Q: The target is a putative restriction endonuclease domain-containing protein from Cyanophyceae.

Target sequence: MVIISTQKLTFEEYLNYQGESGVCYELYRGNIIEMPTPTAIHIKICEFLVYQFRRFFAAHNLPLVAIVTAAVRTEENSCRVPDVVICTQSLWEQVGAQPGSAVLEFEEKPLLVIEVTSQNWRDDYIRKRAEYDLIDIPEYWIVDPNQPKIRVCSRPENEGSYSHQEFLPGQQVQSVQFAEFILSVNQVLCPPLVEDLIREEQAQLQQLEQQNQQLEQQVNAERQRGERLAQRLREMGIEMDTEL

Starting minibinder: MFFDRVRALAKEFGVSLDEVYDVAYLYAMKKGKSYAEADDFADEIVDNYDGDEDFFEDDDDLFDFLFN

Backbone model:
């Protein structure tokens, strides 16, 4: 696509922008930015992360959602589309109740934003990091399969600017906000198919159900043996309430 | 010096003057400055990028924002 001439757009004009079909756009200080088509590994990383967060939230009964392709307004005329957004379920329902594009406005803050690096990786470390810090997103992940590493940005004590911790292959990445959310860096950067993870969980559940049925049959068999013994004792004239 | 360290890290990571401008602008906004004040602040950072004097009395927080 050739960019012939661009006027700077307002945020509202961006929401109505008619670009090429199948192409996603961001807005940066009034300038339309074409997002590159993601690679297969980029998609697999995003799908794995979304699955792991959703599984974690369900398992802990947390009222949180993991969302793809939601826009986040970062300045008056800037809007980013991070790879993964974590927010409260109530906030997401509130956004969905409004007509128009799925955009988190300035007062609608994500708890966590994740960028998976691609060809345009510099913005993830520089401009986007500064934008997410400006709007007080408490935790920001840069998942970088090419260096390889995962950088977790946060503000200790909720003060000052982002600081960060880096996690390398062979280590586990841990969320600052969700201390029990721990993932293998190797798996994040080279993830299994989510479908295979689901099949494995279903197979384990079926095995546990079969084990439980076997245990229930054992308990029932022992109960029946006890009842038969008690009946035989009664038939022999043995009383439980007497000198026995 | 702050600007010497900024230049060294910018060269290491290939950070352009445009990127320095944009992040310095956001730093000013984070500190509650108006749009015009943020513009002036970012311009001063870029214009003094090669300066040999300390531009700011407390540059540790700005440095962290630029590169962390």
């Amino acid at each position: 696509m050739v960019i012939i001439s661009t006027q700077k757009l307002t945020f509202e004009e961006y929401l109505n922008y008619q670009g090429e079909s199948g192409v996603c756009y961001e807005l940066y200080r009034g300038n339309i930015i074409e997002m590159p088509t993601p690679t297969a590994i980029h998609i697999k990383i995003c799908e794995f992360l979304v699955y792991q967060f959703r599984r974690f939230f369900a398992a802990h009964n947390l009222p949180l959602v993991a969302i793809v392709t939601a826009a986040v307004r970062t300045e008056e005329n800037s809007c980013r589309v991070p790879d993964v957004v974590i927010c409260t379920q109530s906030l997401w329902e509130q956004v969905g109740a409004q007509p128009g594009s799925a955009v988190l406005e300035f007062e609608e803050k994500p708890l966590l934003v994740i960028e998976v690096t691609s060809q345009n990786w510099r913005d993830d470390y520089i401009r986007k990091r500064a934008e997410y810090d400006l709007i007080d997103i408490p935790e920001y992940w840069i998942v970088d399969p090419n260096q390889p590493k995962i950088r977790v940005c946060s503000r200790p004590e909720n003060e000052g600017s982002y600081s960060h911790q880096e996690f390398l292959p062979g280590q586990q990445v841990q969320s600052v906000q969700f201390a029990e959310f721990i993932l293998s860096v190797n798996q994040v950067l080279c993830p299994p198919l989510v479908e295979d993870l689901i099949r494995e969980e279903q197979a384990q559940l079926q095995q546990l159900e079969q084990q439980n049925q076997q245990l229930e049959q054992q308990v029932n068999a022992e109960r029946q043996r006890g009842e038969r013994l008690a009946q035989r004792l009664r038939e022999m004239g043995i009383e439980m309430d007497t000198e026995l | 010096m702050f600007f010497d360290r900024v230049r060294a890290l910018a060269k290491e990571f290939g950070v352009s003057l445009d990127e320095v401008y944009d992040v310095a602008y956001l730093y000013a906004m984070k500190k509650g400055k108006s749009y015009a004040e943020a513009d002036d602040f970012a311009d001063e950072i870029v214009d003094n990028y090669d300066g040999d004097e300390d531009f700011f009395e407390d540059d540790d927080d700005l440095f962290d924002f630029l590169f962390n």

A: All structures and binding effects here are computed estimates that only experiments could confirm.

Q: The first step pairs Y25G with D39E. The binder's Tyr25 rests against the target's Arg29, while Asp39 has no stable partner. What happens?

A: The pair is a predicted gain and becomes the baseline. Neither new residue makes a steady contact, and the binder's Glu19 loses its salt bridge to target Arg127, so the contacts don't explain the result.

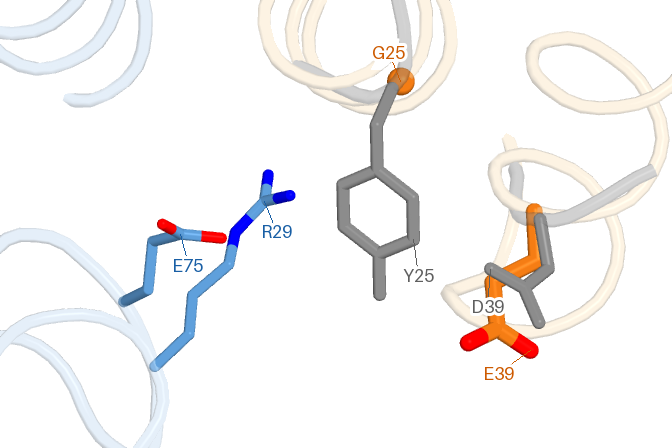
Y25G and D39E near target Arg29 and Glu75, with old side chains gray, new ones orange and target residues blue. In every panel, a dashed line is a polar contact in that particular model; the discussion ignores those that don't recur across predictions.

Q: What about L26I and M29L? In helix 2, Leu26 lies against the target's Glu75, Ala130 and Glu131, and Met29 against its Leu134.

A: They score level with the baseline, which stays. Ile26 meets target Ala130 and Leu134, and Leu29 keeps the Leu134 contact, probably trading one adequate hydrophobic fit for another.

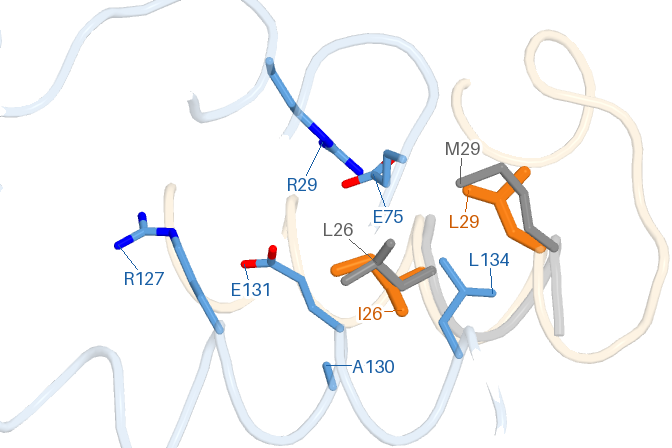
L26I and M29L beside target Glu75, Ala130, Glu131 and Leu134.

Q: Next come V15T, E19Q and K30L. Val15 grazes the target, Glu19 forms a salt bridge with target Arg122, and Lys30 bridges to target Asp133 and Asp136.

A: The calculation strongly disfavors them and cannot place the binder reliably. Removing charges that complement the target is a plausible cause, though no substitution is isolated.

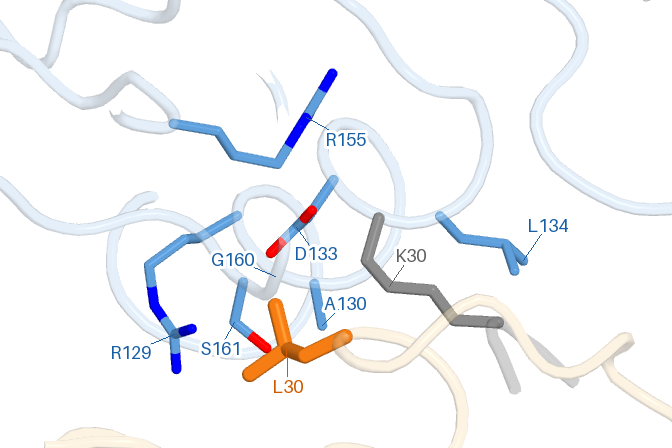
K30L overlaid on the baseline pose, near target Asp133 and Leu134.

Q: And V15E, D22Y and N68Y? Val15 brushes target Arg122 and Ile126. Asp22 hydrogen-bonds to target Tyr28 and pairs with Arg29 and Arg127, while Asn68 has a backbone hydrogen bond to target His164.

A: This is a large predicted loss, with no dependable binding arrangement. Any of the three could be responsible.

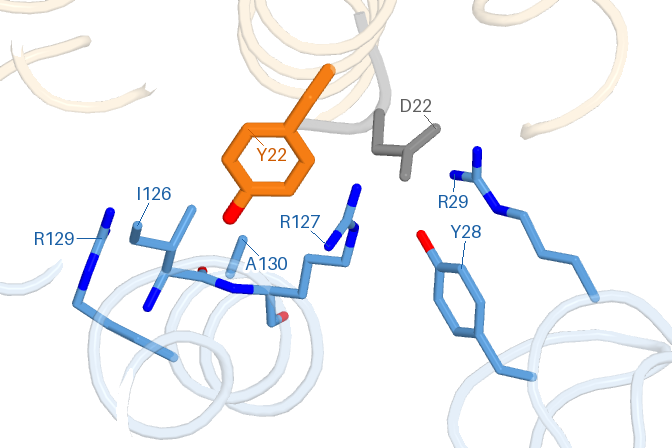
D22Y overlaid on the baseline pose, among target Tyr28, Arg29, Arg127 and Ala130.

Q: What does D22Y do alone, replacing the aspartate that links those target arginines?

A: It scores far below the baseline, again without a trustworthy pose, so it could account for the previous loss by itself. A small acid likely suits this positively charged spot better than a bulky, neutral ring.

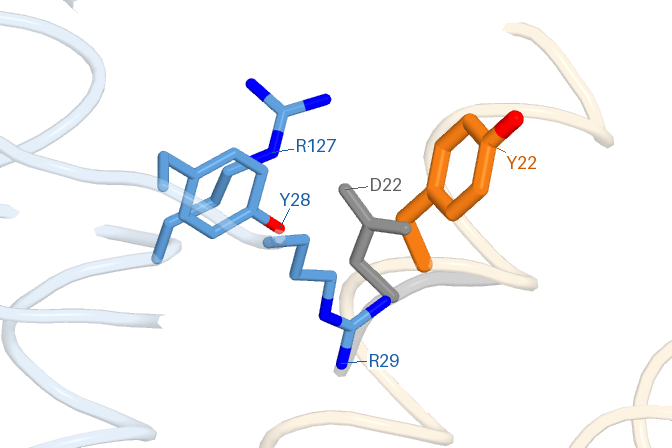
D22Y overlaid on the baseline pose, with target Tyr28, Arg29 and Arg127.

Q: How does G25R fare? The binder's Gly25 has no lasting contact with the target.

A: The variant is expected to be a stronger binder and becomes the baseline. Arg25 forms a salt bridge with target Glu75, hydrogen-bonds to Tyr28 and lies along Arg29. The binder's Glu39 and Tyr35 also engage that arginine now. These links presumably outweigh the cost of bringing positive charges together.

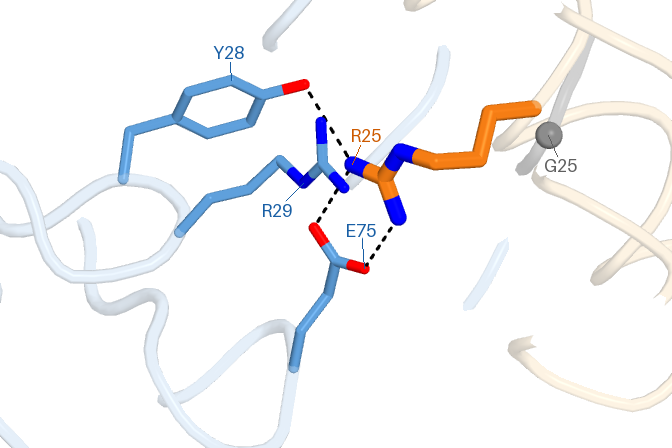
G25R beside target Tyr28, Arg29 and Glu75.

Q: Consider F13Q, E19K and K30I. Phe13 sits against target Trp121 and Tyr125, Glu19 pairs with target Arg122, and Lys30 with target Asp133 and Asp136.

A: The set is predicted to be very harmful, leaving the binder's placement uncertain. It removes an aromatic contact, puts a positive charge where an acid faced arginine, and strips the aspartates of their partner. Each could contribute.

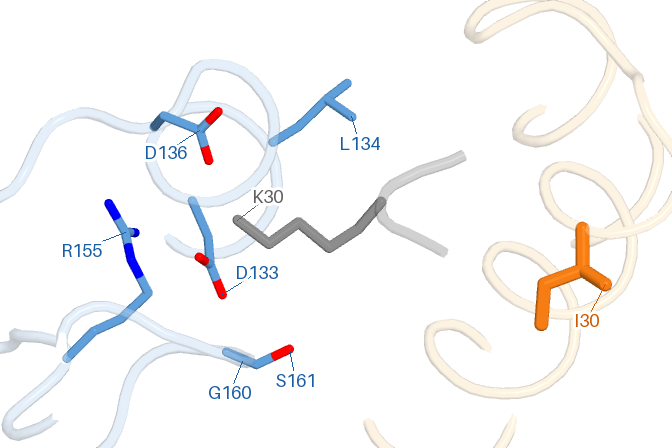
K30I overlaid on the baseline pose, near target Asp133, Leu134 and Asp136.

Q: Suppose L26I and M29L return with L9K. Leu9, in helix 1, touches target Ile126. Leu26 meets target Glu75, Ala130 and Glu131, and Met29 meets target Leu134.

A: The calculation favors this combination, and all three carry forward. The pose shifts and Lys9 has no steady contact. The binder's Val23 now covers target Ile126 and Ala130, Ile26 spans Ala130, Glu131 and Leu134, and Leu29 stays on Leu134. Helix 2 may be better seated, but Lys9 cannot take sole credit, since Arg25 was also absent when the pair was tried before.

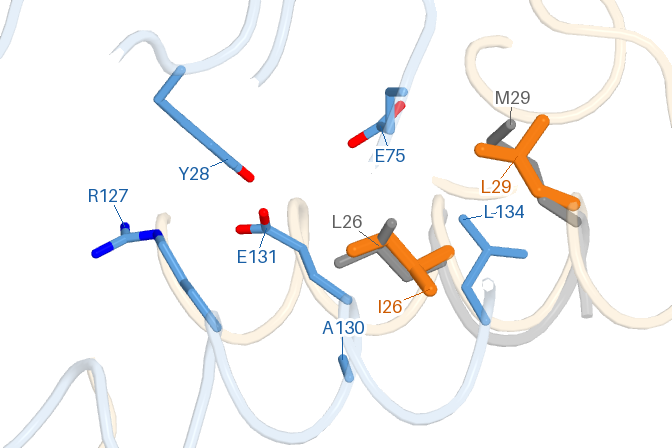
L26I and M29L with target Ala130, Glu131 and Leu134.

Q: What of V23M, I26L and K30M? Val23 and Ile26 cover the target's Ile126, Ala130 and Leu134 between them, and Lys30 holds its Asp133 and Asp136.

A: A much weaker binder is expected. Met23 keeps the valine's contacts, but Leu26 loses target Leu134. Met30 lies against target Asp133, Leu134 and Ser161 without salt bridges or hydrogen bonds, suggesting that a long side chain there is not enough without the charge.

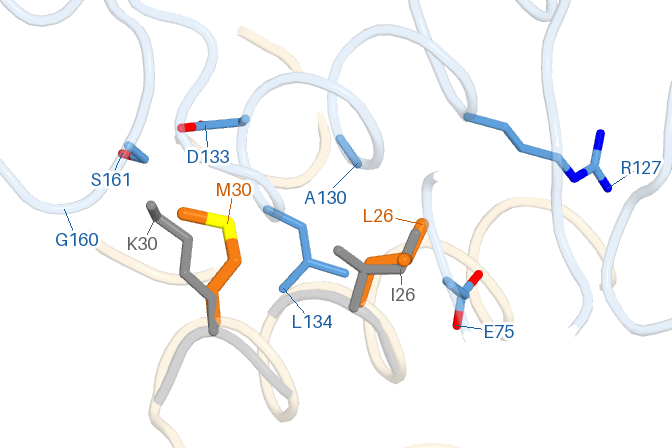
K30M and I26L near target Ala130, Asp133, Leu134 and Ser161.

Q: Do Y21K and F63L matter? Tyr21 only skims target Arg29, and Phe63 has no regular target partner.

A: They are predicted to be harmless but no help, so the baseline stands. Neither replacement engages the target, consistent with positions outside the main interface.

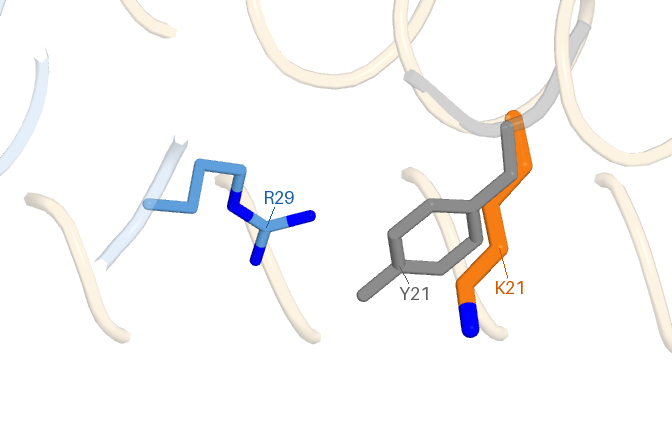
Y21K near target Arg29.

Q: How about V15M, D43Q and D61E? Val15 lightly touches target Arg122 and Ile126, and neither aspartate holds on to the target.

A: The calculation shows no clear preference, and they are not kept. Met15 settles against target Ile126, while Gln43 and Glu61 stay unengaged. The binder's Lys30 loses its hydrogen bond to the backbone of target Asp133, perhaps offsetting the added packing.

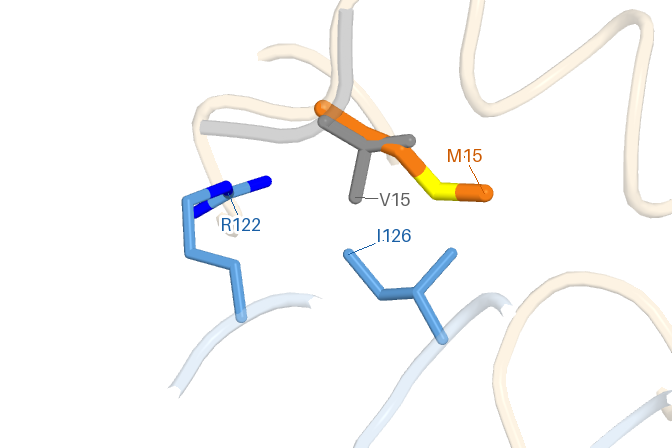
V15M beside target Arg122 and Ile126.

Q: Now take R25Y, I26L and D43Q. Arg25 pairs with target Glu75, Ile26 contacts target Ala130, Glu131 and Leu134, and Asp43 has no partner.

A: This variant scores below the baseline. Tyr25 still leans on target Arg29 but cannot form the Glu75 salt bridge, and Leu26 exchanges target Leu134 for Glu75. Those changes seem likelier causes than Gln43, which makes no steady contact.

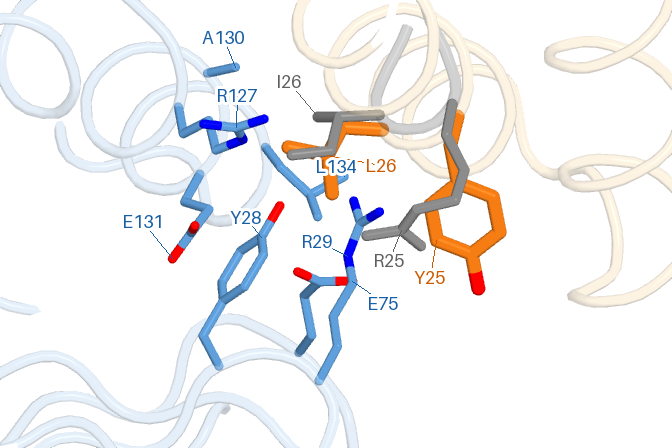
I26L and R25Y among target Arg29, Glu75, Ala130 and Leu134.

Q: What follows from Y21H and F65N? Tyr21 grazes target Arg29. Phe65, in helix 4, lies on target Ala130, Asp133 and Ser161, with a backbone hydrogen bond to Arg129.

A: The predicted loss is large. His21 has no stable contact, and Asn65 only brushes target Arg129. Since position 21 tolerated lysine, losing the phenylalanine's broad nonpolar surface is the likelier cause.

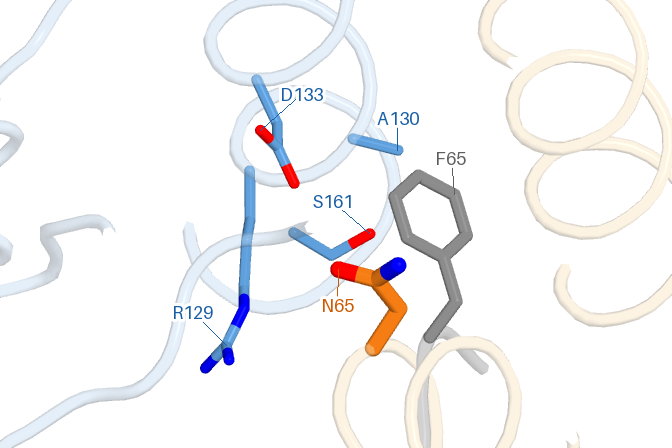
F65N with target Arg129, Ala130, Asp133 and Ser161.

Q: And M1S, at the binder's N-terminus, where methionine has no steady target contact?

A: It scores about the same and is not adopted. Ser1 is equally uninvolved, which probably explains why.

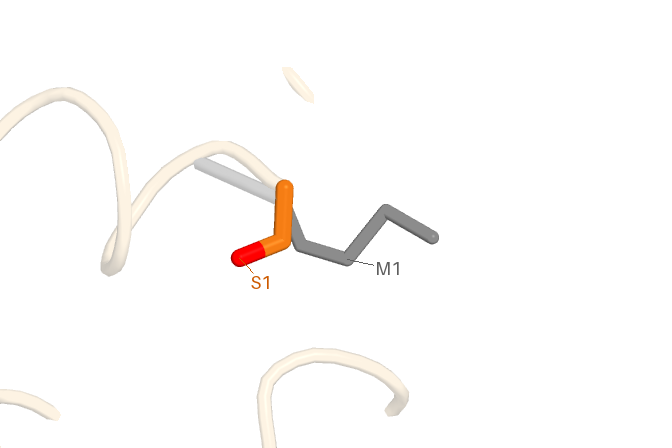
M1S, with no target residue close enough to draw.

Q: What about I26A with F67H? Ile26 rests on target Ala130, Glu131 and Leu134, while Phe67 just reaches target Arg129.

A: The pair is heavily disfavored by the calculation. Ala26 retains only target Ala130, and His67 hydrogen-bonds to target Ser161. The pose shifts, and the binder's Phe65 loses its hold on target Arg129 and Ala130. Alanine may be too small to fill the site, though the histidine could contribute.

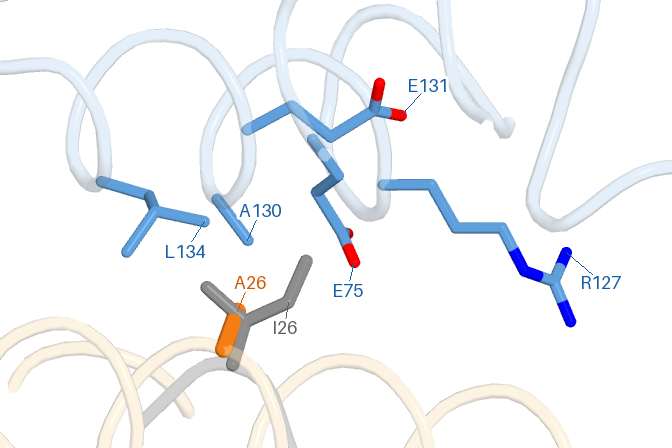
I26A beside target Ala130, Glu131 and Leu134.

Q: Take D18Q, I26R and K30S. Asp18 is in marginal contact with target Arg127, Ile26 covers target Ala130 and Leu134, and Lys30 bridges target Asp133 and Asp136.

A: Predicted binding is far weaker, and no convincing pose emerges. A charge on a largely nonpolar patch and the loss of the lysine's salt bridges are both reasonable suspects.

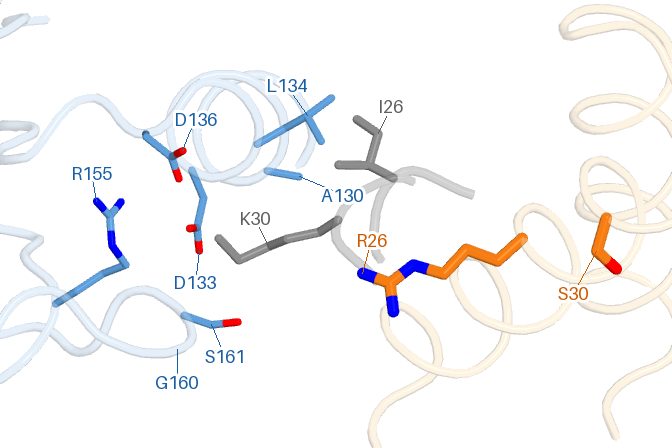
I26R and K30S overlaid on the baseline pose, near target Ala130, Asp133, Leu134 and Asp136.

Q: How do R25F, F65L and F67L compare? Arg25 pairs with target Glu75, Phe65 covers target Ala130, Asp133 and Ser161, and Phe67 skims target Arg129.

A: They score far below the baseline, with no reliable placement. Phenylalanine cannot replace the salt bridge, and leucine may cover too little at position 65, but the effects cannot be separated.

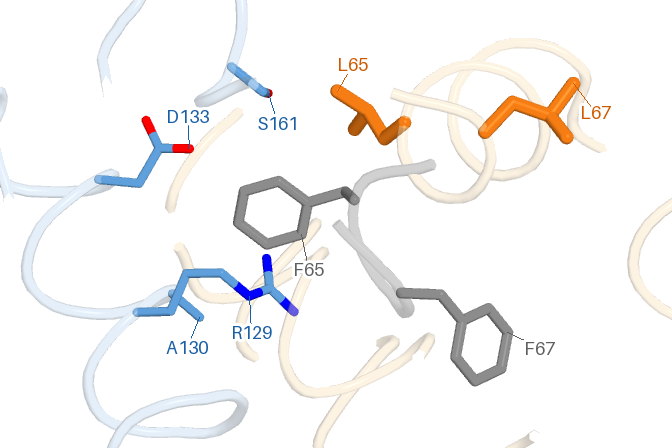
F65L and F67L overlaid on the baseline pose, near target Arg129, Ala130, Asp133 and Ser161.

Q: And D4E, V6L and D61E, in helices 1 and 4, where none of the original residues steadily touches the target?

A: There is no predicted gain or loss, and the baseline holds. These conservative replacements make no steady contacts either, although the binder's Asn68 gains a hydrogen bond to target His164.

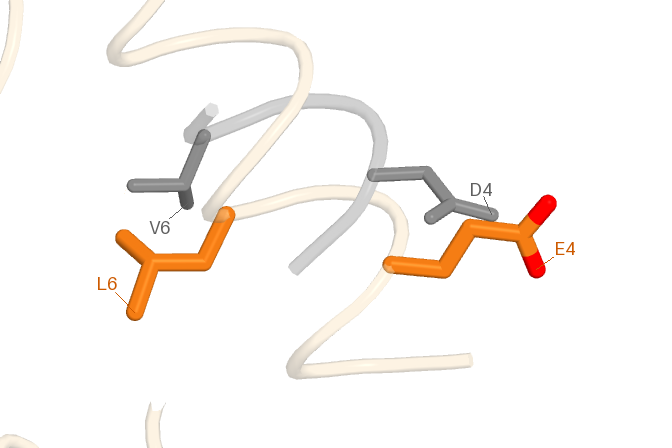
D4E and V6L, with no target residue near enough to show.

Q: Which design is best overall, and what does this target want?

A: The best carries L9K, Y25R, L26I, M29L and D39E. It scores far above the start, with a confidently predicted interface.

Final sequence: MFFDRVRAKAKEFGVSLDEVYDVARIYALKKGKSYAEAEDFADEIVDNYDGDEDFFEDDDDLFDFLFN

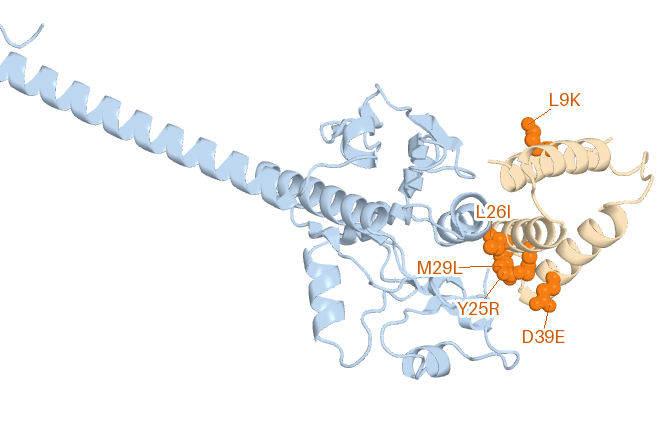
The final complex, with the target pale blue, the binder pale orange and side chains that differ from the start as orange spheres.

The predictions favor a hydrophobic center flanked by matched charges, mostly on helix 2. The binder's Val23, Ile26 and Leu29 cover target Ile126, Ala130 and Leu134, with the aromatic Phe65 alongside. On the binder, acids suit positions 19, 22 and 39, facing target Arg122, Arg127 and Arg29. Arginine at 25 reaches target Glu75, and lysine at 30 pairs with target Asp133 and Asp136.

Single substitutions give the clearest evidence: keep Asp22 rather than tyrosine, and prefer Arg25 to glycine. Combined substitutions argue against removing the charge at 19, 25 or 30, placing a tiny or charged residue at 26, or shrinking Phe65. Changes confined to peripheral positions make little predicted difference.